# A nanobody against a bacterial DUF86 domain-containing protein

Target sequence: MTGALADLPLKNKRQFLKNRHNIAAAESYLRRSLEALFDIGRHILAKSFGFPATEYKEIARGLQDKKILNEEEAELMRKMAGYRNRMVHFYHEITPEELHEICLNHLDEINLLLDRMLHSIGKKE

Starting nanobody (VHH): QLQLVESGGGLVQAGGSMRLSCAASRNFNILSMGWHRQAPGKQRELVAKILGMTIKYADSVKGRFTISRDNTKNTVYLQMNSLKVEDTAVYYCAARLVGSNERYWGQGTQVTVSS

Modelled complex:
């Protein structure tokens, strides 16, 4: 997921913002990354724990309850659920500057949560 | 071992400003960074924290203090404006790592606000 974002000129804010294709691509990659994150979390809860969750906030709470995520990891995931909701239902409220800042500085949190969930699937630590 | 190194403390007059810095050692998956403080005879309290896209401040410092993070230097800053005598405390950098319930602390730096 984040590999596709590496093709965008994220380090150069002015270059990124000048081209609406950068903005559209970044939105699409970020949204799909968030959707994938929650789909994996839902799968873990359903398959490994028999806990079917339908809402994204329920998925984050369930992962915390099942000790897959610590309290702050779950808090971060809940905030990402809110952000994905804004992207899907309130798209025009997200400015290109906000999108750029998230892609530049916060995409690593998505990868971090993915790594935490994938690490838990095959092993207990 | 995660190491946190604070700098920037000292003496300042009420109404003044001061900036604290905290640098974290490399090669750690840092989930959150922030600042706590401990005044004489009181318990250590949260001042400000950055967790992903979320910034949290204690009510007593909202509007006067600003936390920011430089991910390229793995460093967090606390800009303290309109300082009050009640802000006098030892300020500790704090961090939490991914997958850990432990919180890591710096050595602390004294901030003294004189009237």
């Amino acid at each position: 997921m984040t590999g596709a974002l590496a093709d965008l000129p994220l380090k150069n804010k002015r270059q990124f913002l000048k081209n609406r294709h950068n903005i559209a691509a970044a939105e699409s990659y970020l949204r799909r990354s968030l959707e994938a994150l929650f789909d994996i979390g839902r799968h873990i809860l359903a398959k490994s724990f028999g806990f079917p969750a339908t809402e994204y906030k329920e998925i984050a709470r369930g992962l915390q309850d099942k000790k897959i995520l610590n309290e702050e990891e779950a808090e971060l995931m809940r905030k990402m659920a809110g952000y994905r909701n804004r992207m899907v239902h309130f798209y025009h409220e997200i400015t290109p500057e906000e999108l750029h800042e998230i892609c530049l500085n916060h995409l690593d949190e998505i990868n971090l949560l993915l790594d935490r969930m994938l690490h838990s699937i095959g092993k207990k630590e | 071992q995660l190491q946190l190194v604070e700098s920037g403390g000292g003496l300042v007059q009420a109404g003044g400003s001061m900036r604290l810095s905290c640098a974290a050692s490399r090669n750690f998956n840092i989930l959150s960074m922030g600042w706590h403080r401990q005044a004489p005879g009181k318990q250590r309290e949260l001042v400000a924290k950055i967790l992903g896209m979320t910034i949290k401040y204690a009510d007593s410092v909202k509007g006067r203090f600003t936390i920011s993070r430089d991910n390229t230097k793995n460093t967090v800053y606390l800009q303290m404006n309109s300082l009050k005598v009640e802000d006098t405390a030892v300020y500790y950098c704090a961090a939490r790592l991914v997958g850990s319930n432990e919180r890591y602390w710096g050595q602390g730096t004294q901030v003294t606000v004189s009237s």

The site is largely helical and rich in glutamate. Target E72 meets binder L31, S32, K49, L51 and R96, while the binder's CDR2 reaches target K79 and H106, and its CDR3 reaches target N70, L112 and R116. Numbering is sequential along each chain and follows no antibody scheme.

The structures and binding effects here may be plausible, but all are computed rather than measured. Each mutant carries substitutions in the binder and is compared with the working design, the best so far.

## CDR3 and CDR2 on either side of target E72

Q: What does S100F do in CDR3?

A: It is predicted to impair binding. S100 makes a backbone hydrogen bond to target N70. The mutant cannot be placed reliably, so contacts do not explain the loss.

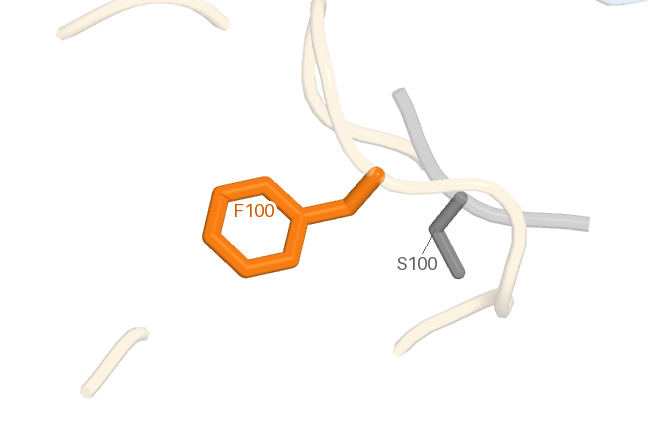
S100F is shown with the old side chain gray and the new one orange; target residues, blue in close-ups, are too distant to appear here. Dashes in these pictures mark polar contacts in a single prediction; a bond that most other predictions lack is treated as absent in the text.

Q: How does T54E fare in CDR2?

A: Predicted binding is about unchanged, and T54 stays. Threonine rests against target K79, whereas glutamate sits near the like-charged target E75, apparently at little net cost.

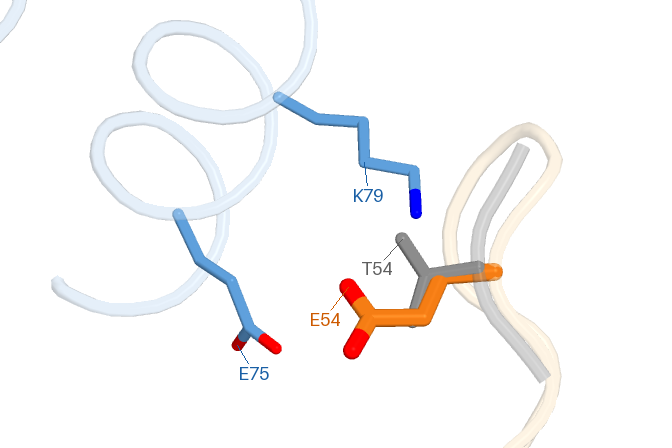
T54E is shown with target E75 and K79.

Q: What follows from N101F in CDR3?

A: It comes out far ahead in the prediction and becomes the working design. N101 only grazes target N70, but F101 lies against K67, L69 and N70 of the target loop, probably covering nonpolar surface that asparagine leaves exposed. Binder R96 also gains contact with target N70 and a salt bridge to E71, while binder M53 leaves target H106.

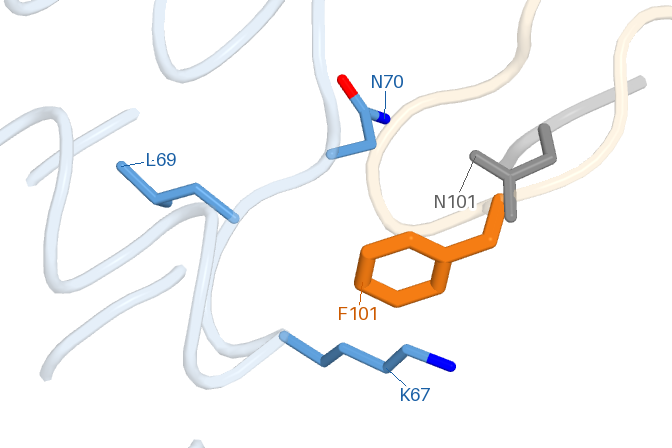
N101F is shown with target K67, L69 and N70.

Q: What happens with L51R and M53H in CDR2, plus G99N in CDR3?

A: Together they are predicted to impair binding greatly. Beforehand, L51 nestles against target E72, E75 and L76, M53 touches target N105, and M53 and G99 make backbone hydrogen bonds to target E109 and E73, respectively. The mutant has no dependable bound structure, and no one substitution can be blamed.

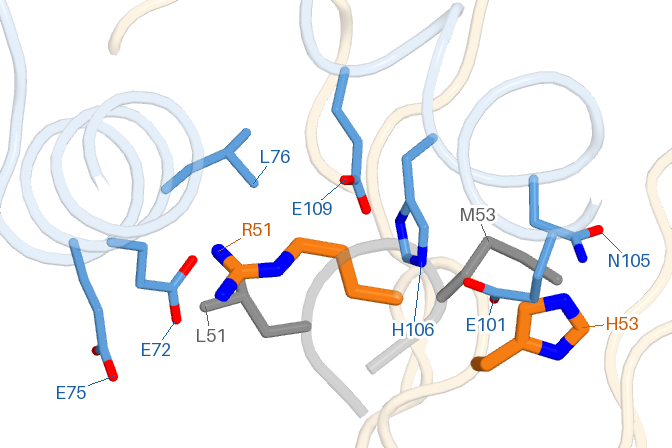
L51R and M53H are shown with target E72, E75, L76, E101, N105, H106 and E109.

Q: How does M53G in CDR2 fare with S100D in CDR3?

A: The pair is predicted to improve binding, and both are carried forward. G53 gives up methionine's contact with target N105 but keeps the backbone hydrogen bond to target E109, and D100 keeps the one to target N70. Less bulk at 53 may help, though the contacts do not show which substitution matters.

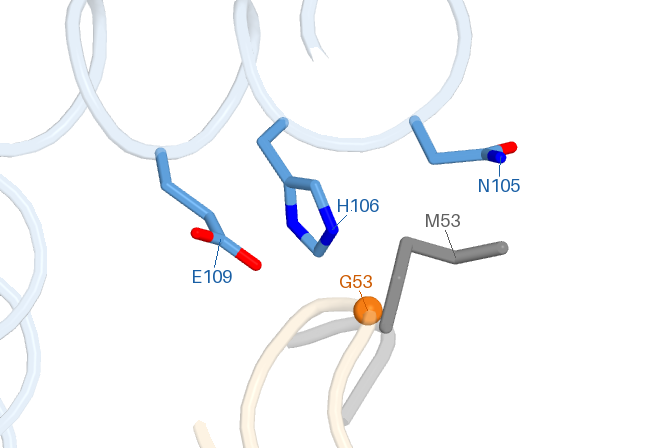
M53G is shown with target N105, H106 and E109.

## CDR3 along the target loop and nearby helices

Q: What does V98Y do in CDR3?

A: This mutant falls far behind in the prediction. V98 fits against target L112 and R116, and with tyrosine no reliable pose emerges. The ring may be too large for a spot that suits compact valine.

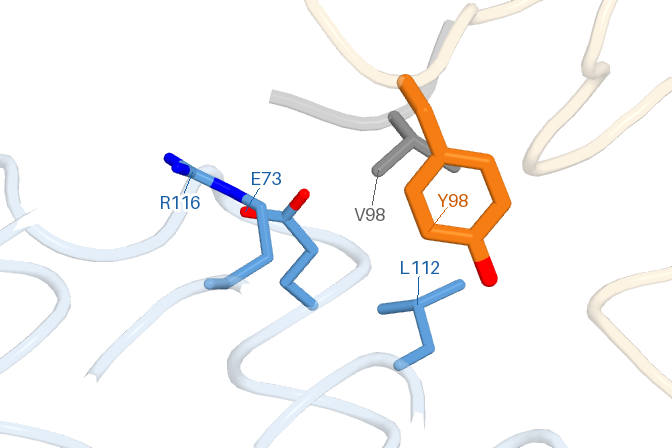
V98Y is laid onto the earlier design's pose, with target E73, L112 and R116.

Q: What about G53M in CDR2 with R96F in CDR3?

A: Binding is predicted to be severely impaired. G53 has its backbone bond to target E109, while R96 touches target N70 and forms salt bridges with E71 and E72. The mutant's placement is uncertain. Phenylalanine cannot replace those bridges, a plausible cause, but methionine may contribute too.

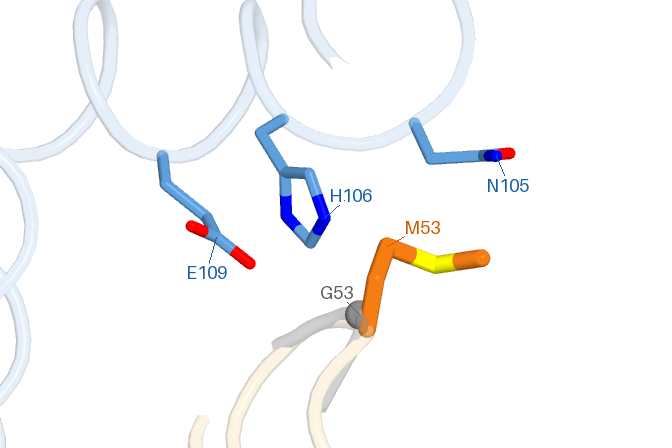
G53M is laid onto the earlier design's pose, with target N105, H106 and E109.

Q: How do G52E in CDR2 and F101W in CDR3 fare?

A: They come out far behind in the prediction. G52 just brushes target E109, and F101 covers target K67, L69 and N70. A new glutamate could repel E109, or tryptophan could crowd the loop, but without a trustworthy pose both are conjecture.

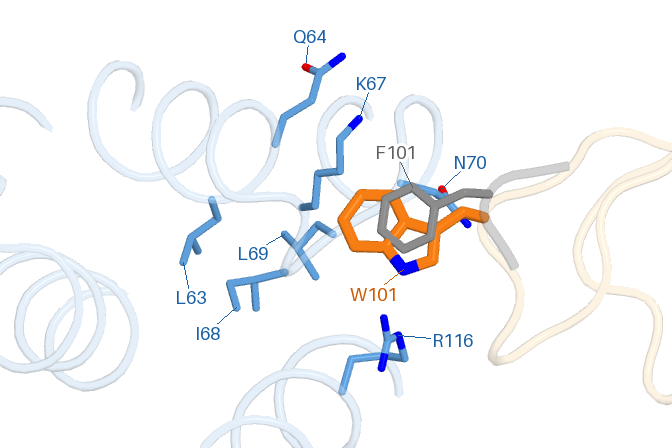
F101W is laid onto the earlier design's pose, with target residues including K67, L69 and N70.

Q: What results from T54K in CDR2 with F101Q in CDR3?

A: The combination is predicted to impair binding. In the working design T54 hydrogen-bonds to target K79, which the like-charged K54 hardly reaches. Q101 retains target N70 but loses K67 and L69. Either loss could matter.

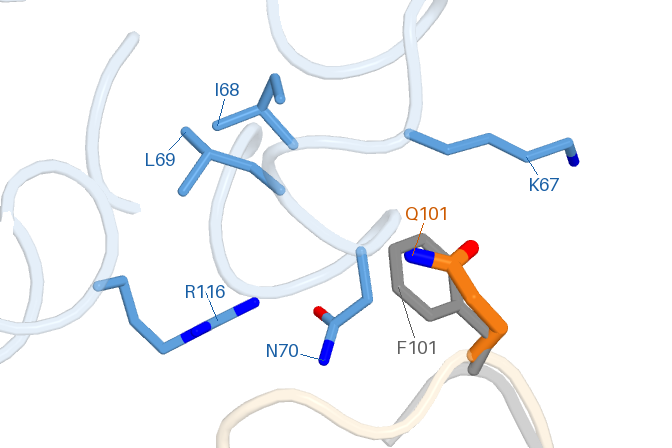
F101Q is shown with target K67, I68, L69, N70 and R116.

Q: And F101Q together with F28S in CDR1 and G53N in CDR2?

A: This mutant comes out ahead in the prediction, and all three substitutions enter the working design. Position 28 has no lasting target contact before or after, and Q101 again keeps only target N70. N53 preserves the backbone bond to target E109 and adds a hydrogen bond to the backbone of target N105, while binder T54 gains side-chain and backbone bonds to E109. This polar network may outweigh the lost ring, although no substitution is tested alone.

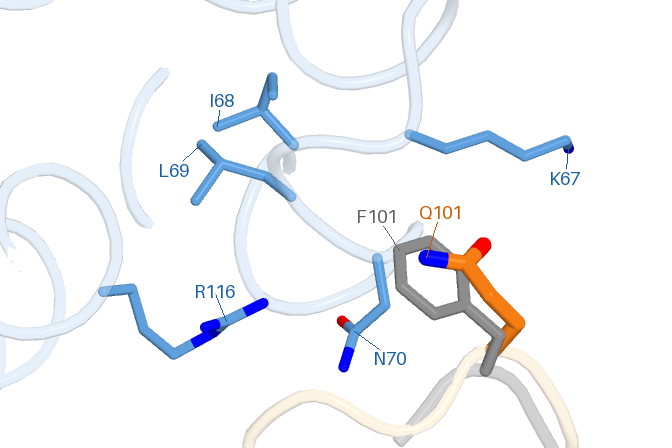
F101Q appears beside target K67, I68, L69, N70 and R116.

## CDR2 and its neighbours against the target helices

Q: What does T54Q do in CDR2?

A: It finishes about level in the prediction, so T54 remains. Threonine hydrogen-bonds to target K79 and E109. Glutamine lies against target K79, H106 and E109 and bonds to Y83, H106 and E109, but loses the backbone bond to E109. Reaching more partners need not improve predicted binding.

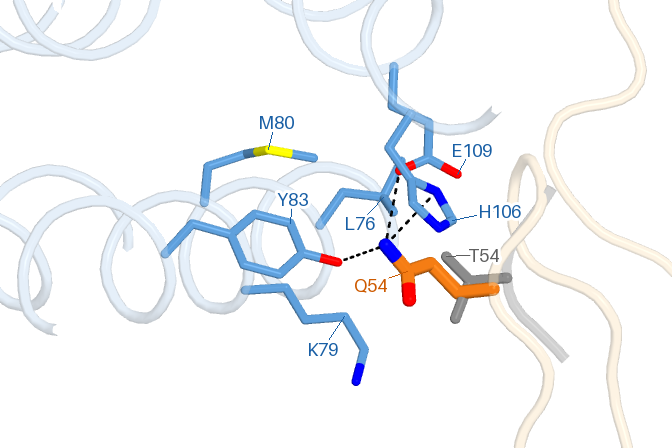
T54Q is shown with target L76, K79, M80, Y83, H106 and E109.

Q: How do L31K in CDR1 and N53H in CDR2 fare?

A: They are predicted to impair binding sharply. L31 contacts target E72, E73 and L112, whereas K31 keeps only L112. H53 retains asparagine's hydrogen bonds and leans on target N105. Binder S32 loses its bond to target E72 and binder L51 leaves target E75, though binder K49 and T54 gain contacts. Disruption around E72 is a possible explanation.

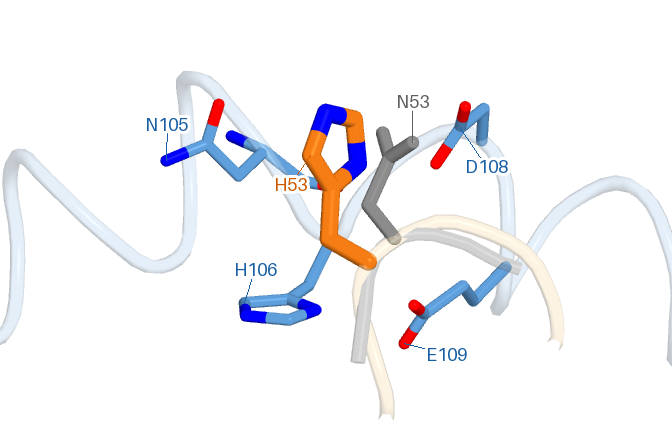
N53H is shown with target N105, H106, D108 and E109.

Q: What follows from N53Q in CDR2 with V98H and R103K in CDR3?

A: The prediction puts this mutant far behind. Q53 touches target N105 but no longer bonds to its backbone, and binder T54 loses its bonds to target E109. Position 98 shifts from target R116 to L112. The salt bridge from R103 to target E71 goes, with K103 only skimming target E72. Any of these could contribute.

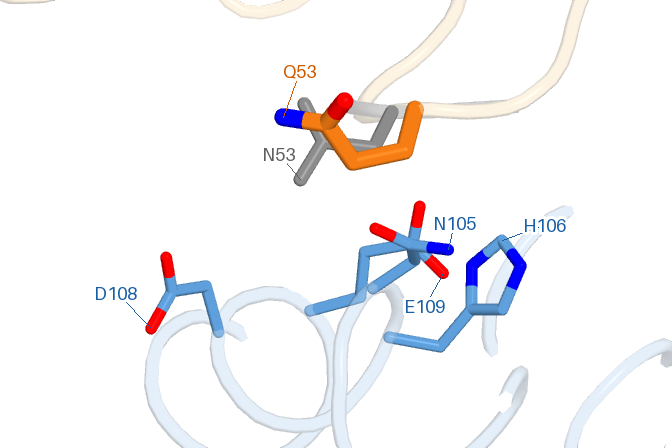
N53Q is shown with target N105, H106, D108 and E109.

Q: What does L51R in CDR2 do alone?

A: It is predicted to impair binding greatly. Leucine fits against target E72, E75 and L76. Arginine keeps L76 and forms salt bridges with both glutamates, yet binder L31 leaves target E73, and binder N53 trades its backbone-mediated bonds with target N105 and E109 for a bond to the N105 side chain. The longer residue probably disturbs the fit more than its charge can repay.

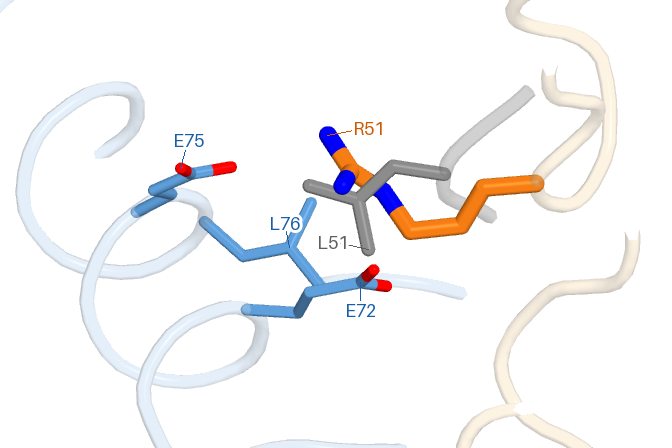
L51R is shown with target E72, E75 and L76.

Q: What about S32V, N53I and L97K, one in each CDR?

A: The trio comes out far behind in the prediction. V32 touches target E72 without serine's hydrogen bond, and I53 rests on target N105 and H106 without asparagine's bonds. Position 97 goes from grazing target N70 to a backbone bond with it, but binder K49 loses its bridge to target E72. Replacing polar partners with hydrocarbon may be costly here.

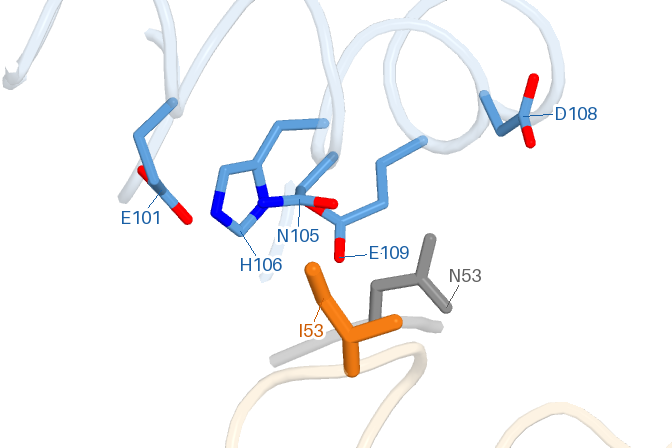
N53I is shown with target E101, N105, H106, D108 and E109.

Q: How does T54I in CDR2 fare with R96T and L97F in CDR3?

A: Predicted binding is heavily impaired. I54 touches target K79 and H106 but lacks threonine's hydrogen bonds. T96 still meets target E72 but cannot form arginine's salt bridges to E71 and E72. A new backbone bond from F97 to target N70 and a bridge from binder R103 to target E72 apparently do not compensate.

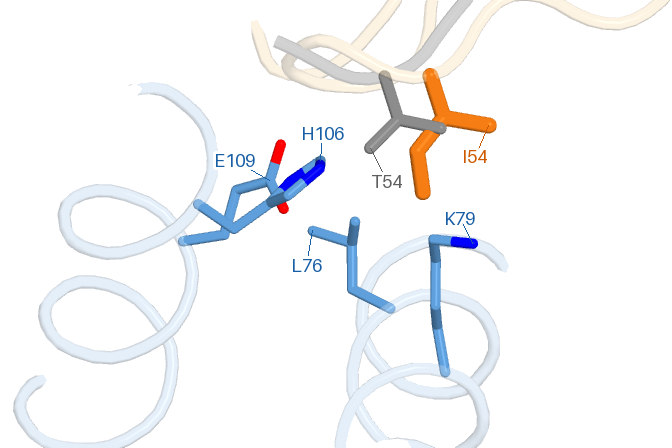
T54I is shown with target L76, K79, H106 and E109.

## The whole interface

The best design carries F28S, M53N, S100D and N101Q, and comes out far ahead of the start in the prediction, with a confidently modelled interface.

Final sequence: QLQLVESGGGLVQAGGSMRLSCAASRNSNILSMGWHRQAPGKQRELVAKILGNTIKYADSVKGRFTISRDNTKNTVYLQMNSLKVEDTAVYYCAARLVGDQERYWGQGTQVTVSS

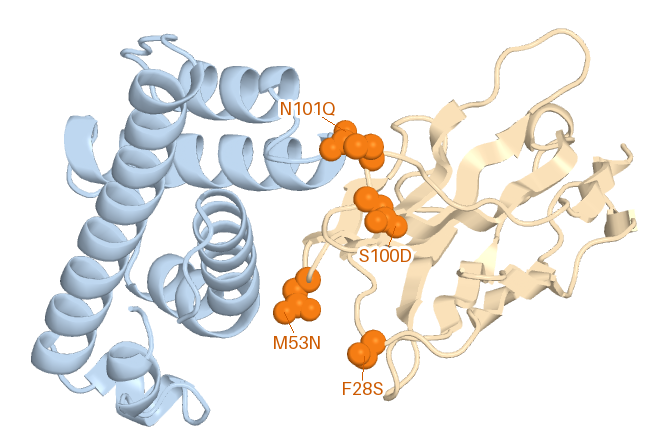
The final complex is shown with the target pale blue, the binder pale orange and side chains that differ from the start as orange spheres.

The predictions favor positive side chains at binder 49, 56, 96 and 103, paired with the target's acidic E71, E72 and E75. Beside them they favor aliphatic residues, L31, L51 and V98, and a small hydrogen-bond donor at 32. In CDR2, short polar N53 and T54 link to target N105, E109 and K79, although position 54 also tolerates glutamine or glutamate. In CDR3, G99 and D100 make backbone bonds to target E73 and N70. Phenylalanine at 101 is strongly favored over asparagine, yet the best combination has glutamine there.

The predictions argue against tyrosine at binder 98, phenylalanine at 100 and arginine at 51, however inviting the nearby acids look. Less certainly, because those substitutions come in groups, they also disfavor bulkier residues at 53 and removing the charge at 96.